# Tuning an antibody Fv against a putative quinol monooxygenase

The target is a putative quinol monooxygenase from an unclassified Formosa, possibly a single domain of the full protein. The binder is an antibody Fv.

Target sequence: MKNQLSIIAKISAKAEHTEFVKDALLHLVKASRPDKGCINYNLLQDNTDKNSFVVYENWKDEAALDLHLNTAHFKAFMEKTEGMLSEFTVNKMTMIS

Starting Fv: VH: EVQLVESGGGLVQPGGSLRLSCAASGFTISNYNMSWVRQAPGKGLEWVSVITSGGDTNYADSVKGRFTISRHNSKNTLYLQMNSLRAEDTAVYYCARIKLGIDVWGQGTTVTVSS VL: DIVMTQSPSFLSASVGDRVTITCRASQGNLIYRPAWYQQKPGKAPKLLIYATNTLESGVPSRFSGSGSGTEFTLTISSLQPEDFATYYCQQRDFNLRFTFGQGTKLEIK

Modelled complex:
Amino acid sequence: MKNQLSIIAKISAKAEHTEFVKDALLHLVKASRPDKGCINYNLLQDNTDKNSFVVYENWKDEAALDLHLNTAHFKAFMEKTEGMLSEFTVNKMTMIS
Amino acid sequence: EVQLVESGGGLVQPGGSLRLSCAASGFTISNYNMSWVRQAPGKGLEWVSVITSGGDTNYADSVKGRFTISRHNSKNTLYLQMNSLRAEDTAVYYCARIKLGIDVWGQGTTVTVSS
Amino acid sequence: DIVMTQSPSFLSASVGDRVTITCRASQGNLIYRPAWYQQKPGKAPKLLIYATNTLESGVPSRFSGSGSGTEFTLTISSLQPEDFATYYCQQRDFNLRFTFGQGTKLEIK
């Protein structure tokens, strides 16, 4: 029916920056949910490694994701957290169930 | 005013060593990721090395094992120690501050490696 | 490392022309988006655009950036005499490994 795109972003903070990064991620979530073509945008924190986060995102299509990556709030997140992360990876996924 | 000023370039023989310095003003160098970028005569830009705000380093394959980036935080100065120099290292070397792009560049210092 | 390939390598144009320079990445990057630099002879490069399409402060609005996936462009909407220069695109990864395109020299016709 649709070209829906799922995103798993793994983001780990350096230990001394975890609370700042968590707050930056919470702000990013709030700002991103209204983005055109955003289906949902969810922040998860690992139960064991509190420095480790996952952002689970669903987008209408790849064009919607591209618009999101060009938003002021995404760019602000990147600027604010530069140098504070130990991991940042993004995987494109297809929902199969 | 934010400024980067390089020094330490010069003429050196192959196999020799040279240390470049970059004095920063208007900002605290240890709060930023800092880099060296070079440009051989008539050629394009080539990234050389980076030091992160946290002190982690990385190098282009062409210089790995020969060059060492470092900084002295109280002097607000970035360094590039260049050992085992080769003719292909001849270039203008720029000091660079990294944000989402390289937003501050120095004027460059020239290194010439020649017999 | 991501290889950045610019086209054209050389461009001859007249004042007032609209010009477009293309940069193609060997692989996409969903996190770090490209930057563009202008360099005049004997001078350090100058940041024009970062994060695909964000204009650096003080850069004239005739410069714009666009692109997605592996293809990115720099556009000058109405070429001015001071715009004759060499232009570089640039990509980075998480570990701050930078790669530059080979450059596009823009000359007056």
């Amino acid at each position: 029916m649709k070209n829906q795109l799922s995103i798993i972003a793994k983001i780990s903070a350096k230990a001394e920056h975890t609370e700042f990064v968590k707050d930056a991620l919470l702000h990013l979530v709030k700002a991103s949910r209204p983005d055109k073509g955003c289906i949902n945008y969810n922040l998860l924190q690992d139960n064991t490694d509190k420095n480790s986060f996952v952002v689970y995102e669903n987008w209408k299509d790849e064009a919607a994701l591209d618009l999101h990556l060009n938003t002021a709030h995404f760019k602000a997140f990147m600027e604010k957290t530069e140098g504070m992360l130990s991991e940042f990876t993004v995987n494109k996924m297809t929902m199969i169930s | 005013e934010v400024q980067l000023v390089e020094s330490g370039g010069g003429l050196v023989q192959p196999g020799g060593s040279l240390r470049l310095s970059c004095a920063a003003s208007g900002f605290t160098i240890s709060n930023y990721n800092m880099s060296w970028v070079r440009q051989a005569p008539g050629k394009g830009l080539e990234w050389v090395s980076v030091i992160t705000s946290g002190g982690d380093t990385n190098y282009a394959d062409s210089v790995k094992g020969r060059f060492t980036i470092s900084r002295h935080n109280s002097k607000n100065t970035l360094y590039l120690q260049m050992n085992s120099l080769r003719a292909e290292d001849t270039a203008v070397y720029y000091c660079a501050r990294i944000k989402l792009g390289i937003d501050v560049w120095g004027q460059g210092t020239t290194v010439t490696v020649s017999s | 490392d991501i290889v950045m390939t610019q086209s054209p390598s050389f461009l001859s144009a007249s004042v007032g022309d609209r010009v477009t320079i293309t940069c193609r990445a060997s692989q996409g990057n969903l996190i770090y988006r490209p930057a563009w630099y202008q360099q005049k002879p004997g001078k350090a490069p100058k940041l024009l655009i970062y994060a695909t399409n964000t204009l650096e402060s003080g850069v004239p609005s005739r410069f714009s950036g666009s692109g997605s996936g592996t293809e990115f462009t720099l556009t000058i909407s109405s070429l001015q005499p001071e715009d004759f220069a060499t232009y570089y695109c640039q990509q980075r990864d998480f570990n701050l490994r930078f790669t530059f395109g080979q450059g596009t020299k823009l000359e007056i016709k």

The site spans a helical surface, including D66, L69, N70, K75, M78 and E79, and strand residues such as F88, V90 and K92, with K14 and E82 in loops. Numbering is sequential along each chain rather than by an antibody scheme. Binder residues carry a VH or VL label, and unlabelled residues are the target's.

Nothing here has been tested at the bench: structures and binding effects alike are computed. Each step modifies the incumbent, the best design so far, and is judged against it.

## Step 1: VH S53T and VL Y32R

VH S53, in CDR-H2, only grazes G83, while VL Y32, in CDR-L1, rests on M78. With both replaced, predicted affinity is lower, and the starting design stays.

VL R32 still lies against M78 and adds a salt bridge to E82, but VH T53 finds no lasting partner and VL N53 loses its hydrogen bond to K75. The new ion pair apparently cannot cover the cost, which could come from either substitution.

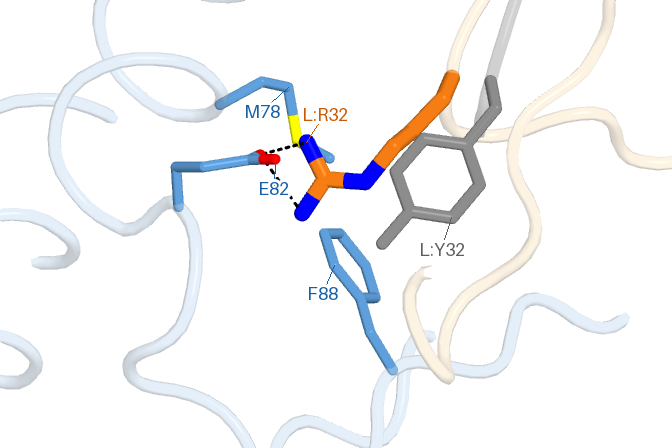
VL Y32R near M78, E82 and F88, with the old side chain gray, the new one orange and target residues blue. Each close-up shows one of several predicted models, with close polar atoms joined by dashes; the discussion ignores those that don't recur across predictions.

## Step 2: VH G54D and VH L100M

VH G54, in CDR-H2, has no regular contact with the target, and VH L100, in CDR-H3, packs against M78 and E79. Computed binding goes up, making this pair part of the incumbent.

VH D54 forms a salt bridge with K14, despite sitting close to the like charge of E16. VH M100 keeps the leucine's partners, and VL S68 now touches D66. The bridge is an attractive explanation, but the methionine's share cannot be separated out.

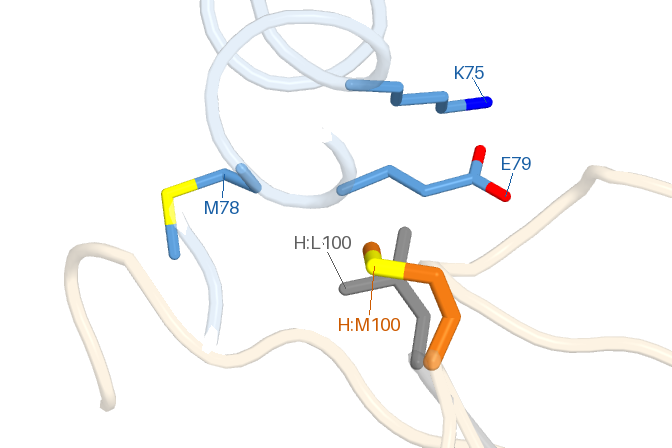
VH L100M beside K75, M78 and E79.

## Step 3: VL T52V

VL T52, in CDR-L2, brushes N70. Valine preserves its shape while trading the hydroxyl for a methyl. The substitution is computed to be unfavorable and is dropped.

VL V52 makes no stable contact, and the backbone of neighboring VL A51 loses a hydrogen bond to K75, although VL I31 picks up T89. A hydroxyl probably suits the surroundings of the N70 amide better than a methyl does.

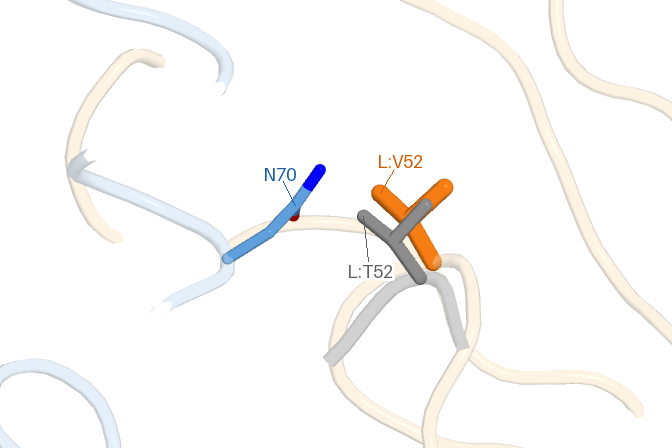
VL T52V next to N70.

## Step 4: VL R33D

VL R33, in CDR-L1, forms a salt bridge with D66 and lies along L69. When it becomes aspartate, predicted affinity falls steeply, and the arginine is retained.

The complex can no longer be modelled with confidence, so there are no new contacts to read. Presumably a short acid both forfeits the packing and repels D66.

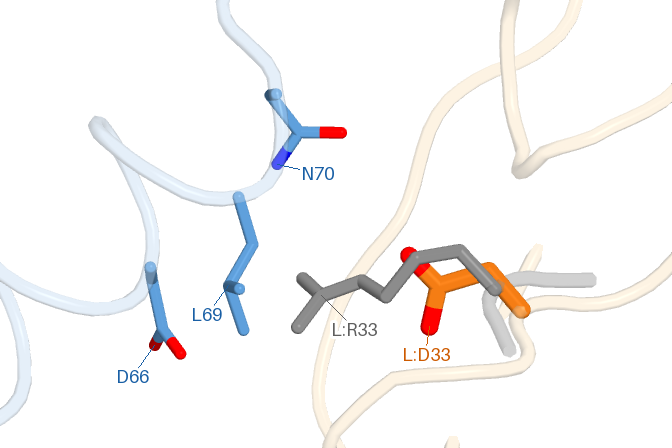
VL R33D with D66, L69 and N70.

## Step 5: VL Y32L

Leucine offers a smaller, aliphatic alternative to the VL Y32 ring that sits on M78. Predicted affinity is much lower, so the incumbent stands.

No reliable binding geometry emerges. Hydrophobicity alone seems insufficient here, perhaps because the methionine is best matched by a broad aromatic face.

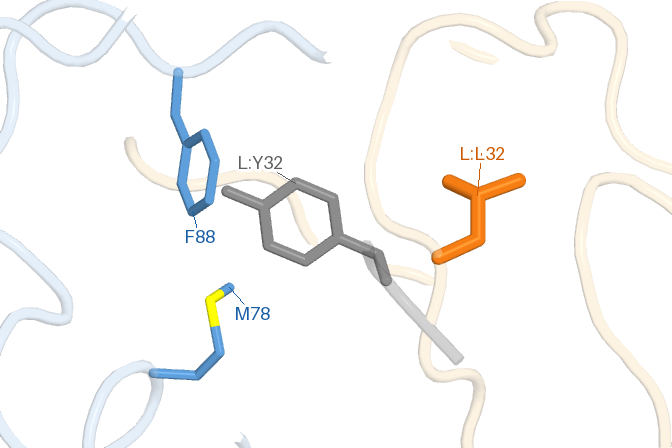
VL Y32L near M78 and F88.

## Step 6: VL R33I

Isoleucine replaces VL R33, the partner of D66 and L69, with an uncharged, branched side chain. Computed binding goes down, and the change is discarded.

The Fv shifts on the target. VL I33 now packs against M78, which VL Y32 leaves, while VL I31 meets L69 and VL S68 hydrogen-bonds to D66. VH N33 also lets go of E82. The rearrangement suggests that the arginine helps hold CDR-L1 in register.

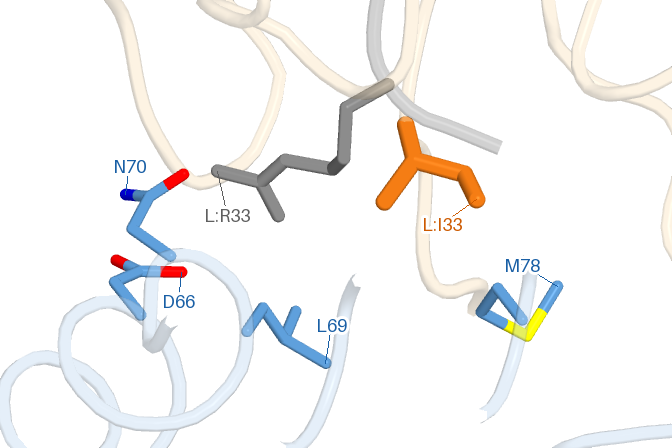
VL R33I among D66, L69, N70 and M78.

## Step 7: VH N33Y

Over in CDR-H1, VH N33 hydrogen-bonds to E82. Tyrosine at this position is computed to be unfavorable, and the asparagine stays.

The ring packs against E82 and G83 without reproducing the hydrogen bond. VL I31 gains T89, while the VL A51 backbone loses K75. Bulk beside a carboxylate may be a poor exchange for a compact polar donor.

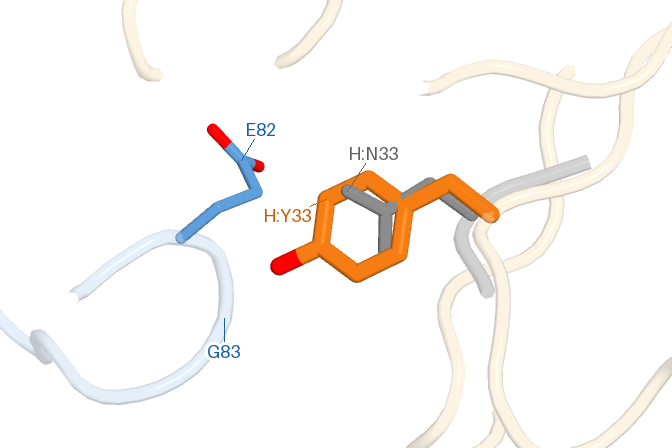
VH N33Y alongside E82 and G83.

## Step 8: VL Y32E

This substitution puts a carboxylate where VL Y32 contacts M78. Predicted affinity falls sharply, leaving the incumbent unchanged.

The modelled arrangement is too uncertain to interpret. Glutamate would be a poor cover for methionine, and nearby E82 might repel it, but the leucine result suggests that losing the ring is already costly.

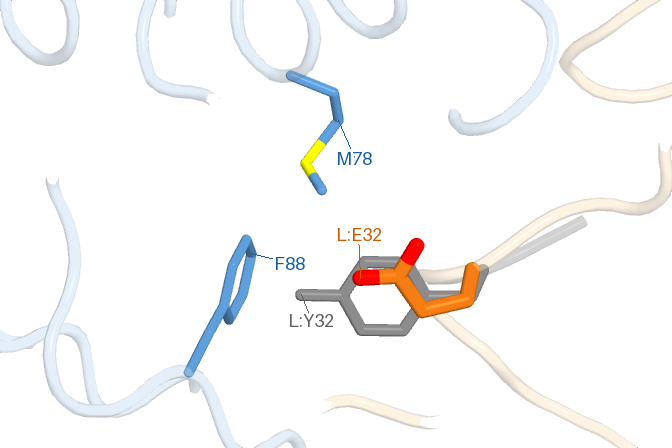
VL Y32E in the vicinity of M78 and F88.

## Step 9: VL A51T and VL R92D

VL A51, in CDR-L2, packs against K75 and hydrogen-bonds to it through the backbone. VL R92, in CDR-L3, forms a salt bridge with E82. Together the substitutions send computed binding far down, and neither is kept.

There is no trustworthy model of this complex. Reversing the charge opposite E82 is a likely culprit, though threonine could also crowd K75.

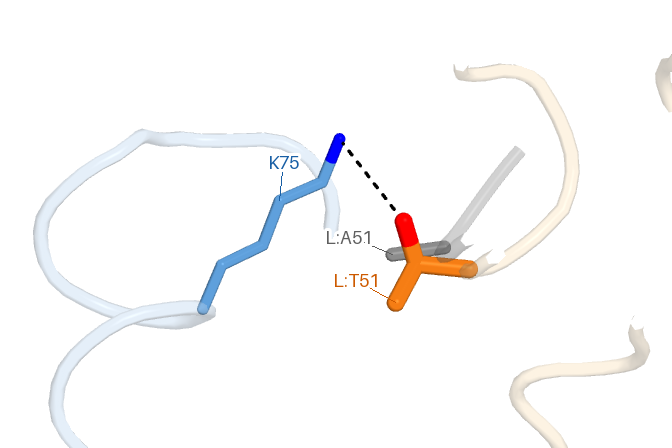
VL A51T next to K75.

## Step 10: VL Y32V and VL L96T

Valine replaces VL Y32 on M78, and threonine replaces VL L96, a CDR-L3 residue in marginal contact with E82. The combination is computed to be strongly unfavorable and is set aside.

Neither new side chain holds a contact with the target, and VH N33 loses its hydrogen bond to E82. This fits a preference for tyrosine at VL 32, although VL L96T may contribute.

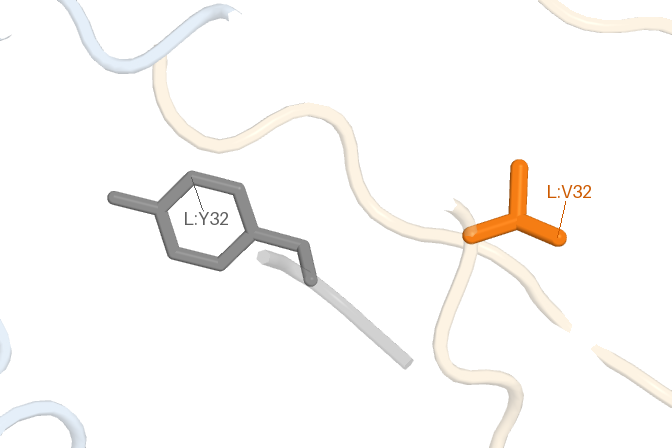
VL Y32V, with the old binder overlaid on the new pose and no target residue near enough to draw.

## Step 11: VL N53D

VL N53, in CDR-L2, hydrogen-bonds to K75. Aspartate is almost the same size but carries a negative charge. Predicted affinity rises, and VL D53 joins the incumbent.

The hydrogen bond becomes a salt bridge, the likeliest source of the gain. Elsewhere VL N29 bonds to the E62 backbone and VH D54 is no longer close to E16, while VL T54 releases K75 and VL S68 leaves D66.

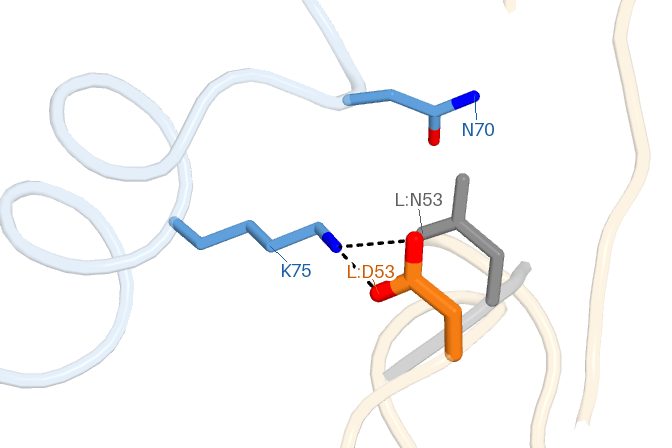
VL N53D with N70 and K75.

## Step 12: VH G101R

VH G101, in CDR-H3, has no persistent target contact. With arginine in its place, predicted affinity is higher, so this becomes the incumbent.

VH R101 reaches E79 to form a salt bridge, and VH M100 extends its packing to E82. Positive charge near these acids plausibly helps, whether through that particular bridge or more diffuse attraction. Replacing glycine may also steady the loop.

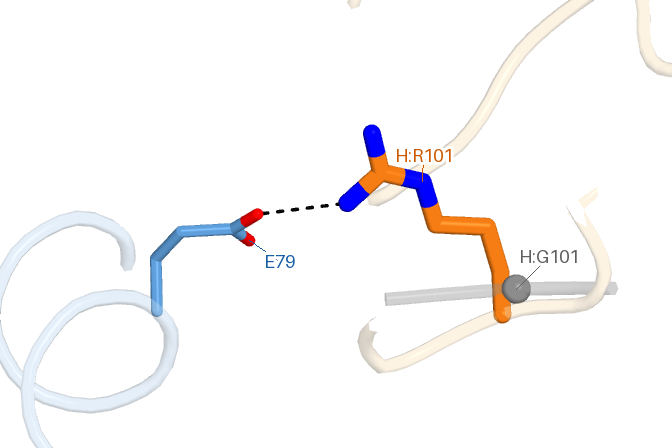
VH G101R opposite E79.

## Step 13: VL D53E

Glutamate lengthens VL D53, the salt-bridge partner of K75, by a methylene. Computed binding is essentially unchanged, and the incumbent keeps its aspartate.

VL E53 preserves the bridge, though VL T52 stops packing against N70. The flexible lysine seems able to accommodate either acid.

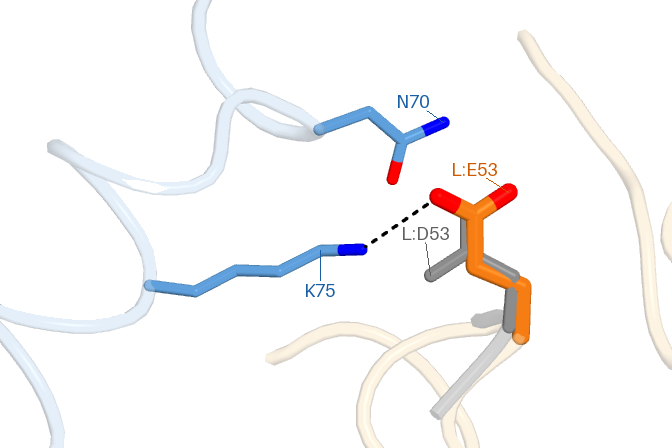
VL D53E near N70 and K75.

## Step 14: VL R92Y

Here tyrosine replaces VL R92, which is paired with E82. Predicted affinity is far lower, and the arginine remains.

VL Y92 does not engage the target. The VH R101 bridge to E79 and the VL N29 bond to E62 also disappear. VH M100 trades its packing on E82 for a backbone hydrogen bond, and VL T54 regains K75. Even without charge reversal, then, removing this arginine appears to unsettle much of the interface.

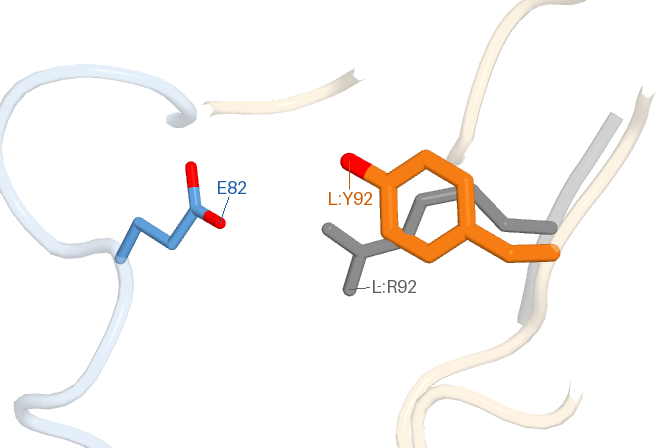
VL R92Y facing E82.

## Step 15: VL T52S

In the current incumbent, VL T52 both packs against N70 and hydrogen-bonds to it. Serine keeps the hydroxyl and removes the methyl. Predicted affinity holds about level, so threonine stays.

VL S52 only skims N70. VL R33 and the VL G67 backbone lose their hydrogen bonds to N70, and VL R33 comes off L69. These losses do not explain the level result, though set beside valine it suggests a preference for a small polar residue.

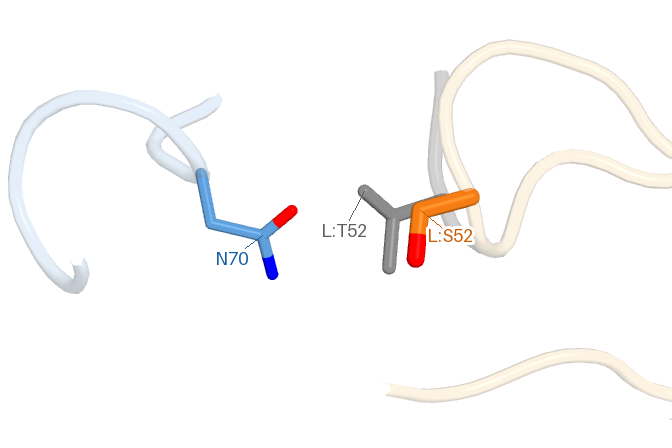
VL T52S beside N70.

## Step 16: VL R33Y

VL R33 now hydrogen-bonds to N70 as well as bridging to D66 and packing against L69. Changing it to tyrosine makes computed binding go down markedly, and the incumbent is retained.

VL Y33 packs against L69 and N70 and still hydrogen-bonds to N70, but the salt bridge is gone. VL N29 loses its bond to D66, and VL T52 detaches from N70. Since aspartate, isoleucine and tyrosine all fall short, a positive charge reaching D66 looks like the missing ingredient.

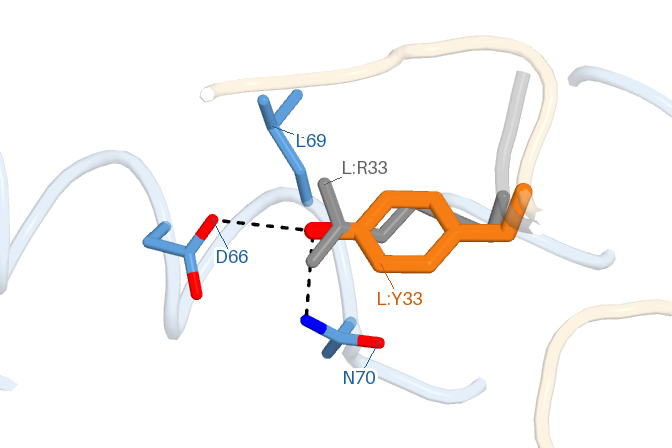
VL R33Y against D66, L69 and N70.

## Step 17: VL N29E and VL D53V

VL N29, in CDR-L1, hydrogen-bonds to D66, K92 and the E62 backbone, and packs against L65 and K92. VL D53 pairs with K75. Replacing both is computed to be highly unfavorable, and neither change goes forward.

VL E29 has no settled contact, and VL V53 packs against N70 instead of bridging to K75. The VH R101–E79, VH M100–E82 and VL R33–N70 contacts go too, while VH N33–E82, VL T54–K75 and VL S68–D66 return. Each substitution removes well-matched polar chemistry, so either could be responsible.

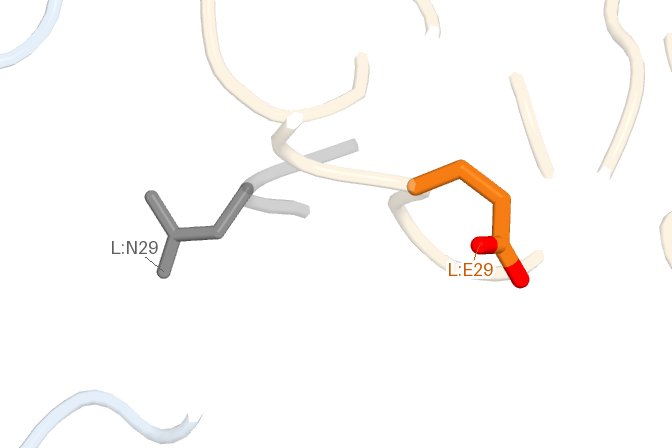
VL N29E, with the old binder superposed on the new pose and no target residue within drawing range.

## Step 18: VH R101K

Lysine keeps the positive charge of VH R101, the partner of E79. There is no appreciable change in predicted affinity, and arginine is kept.

VH K101 makes no consistent contact, so the bridge alone does not account for the advantage over glycine. General attraction to the acidic patch, or an effect on the loop, may be enough.

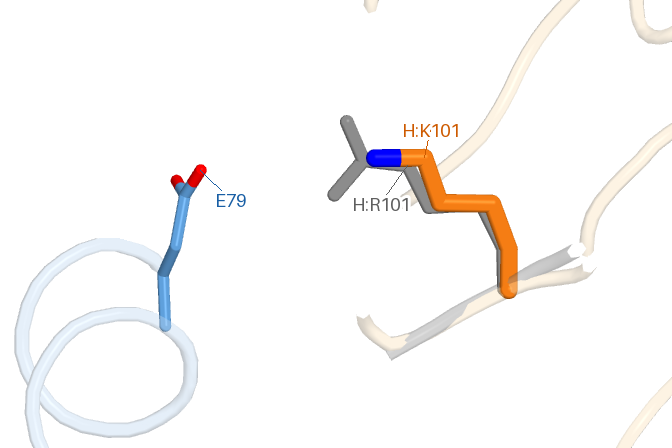
VH R101K near E79.

## The resulting design

The best design is the incumbent from step 12, carrying VH G54D, VH L100M, VH G101R and VL N53D. Its predicted affinity is much higher than that of the start, and its interface is modelled with confidence.

Final Fv: VH: EVQLVESGGGLVQPGGSLRLSCAASGFTISNYNMSWVRQAPGKGLEWVSVITSDGDTNYADSVKGRFTISRHNSKNTLYLQMNSLRAEDTAVYYCARIKMRIDVWGQGTTVTVSS VL: DIVMTQSPSFLSASVGDRVTITCRASQGNLIYRPAWYQQKPGKAPKLLIYATDTLESGVPSRFSGSGSGTEFTLTISSLQPEDFATYYCQQRDFNLRFTFGQGTKLEIK

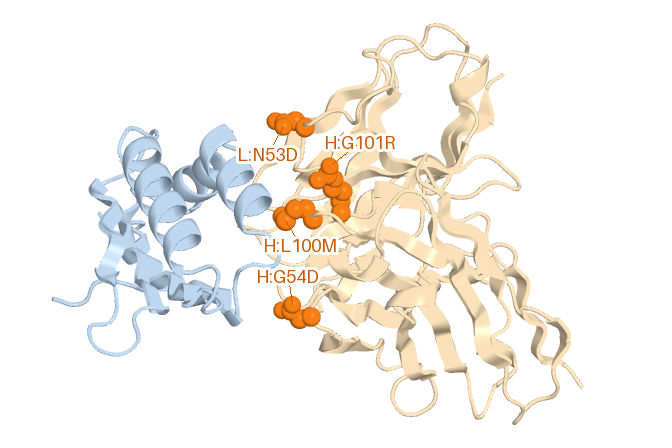
The final complex, with the target pale blue, the Fv pale orange and side chains that differ from the start as orange spheres.

## What this target wants

The predictions favor a hydrophobic core ringed by complementary charges. M78 is covered by VL Y32, where no replacement tried did as well, and by VH M100. VL I31 packs against L69, F74, F88 and V90, and VL F94 lies along L85 through F88, though neither was varied.

Around that core, the models prefer arginine at VL 33 for D66 and at VL 92 for E82, an acid of either length at VL 53 for K75, and arginine or lysine at VH 101. VH D54 complements K14, but its benefit was seen only together with VH M100. Small polar residues suit the remaining edges: threonine or serine at VL 52, asparagine at VH 33 and, less certainly, asparagine at VL 29.

The computed results argue against placing acids opposite D66 or E82, giving up the VL 32 ring, or exchanging a salt bridge or hydrogen bond for packing alone.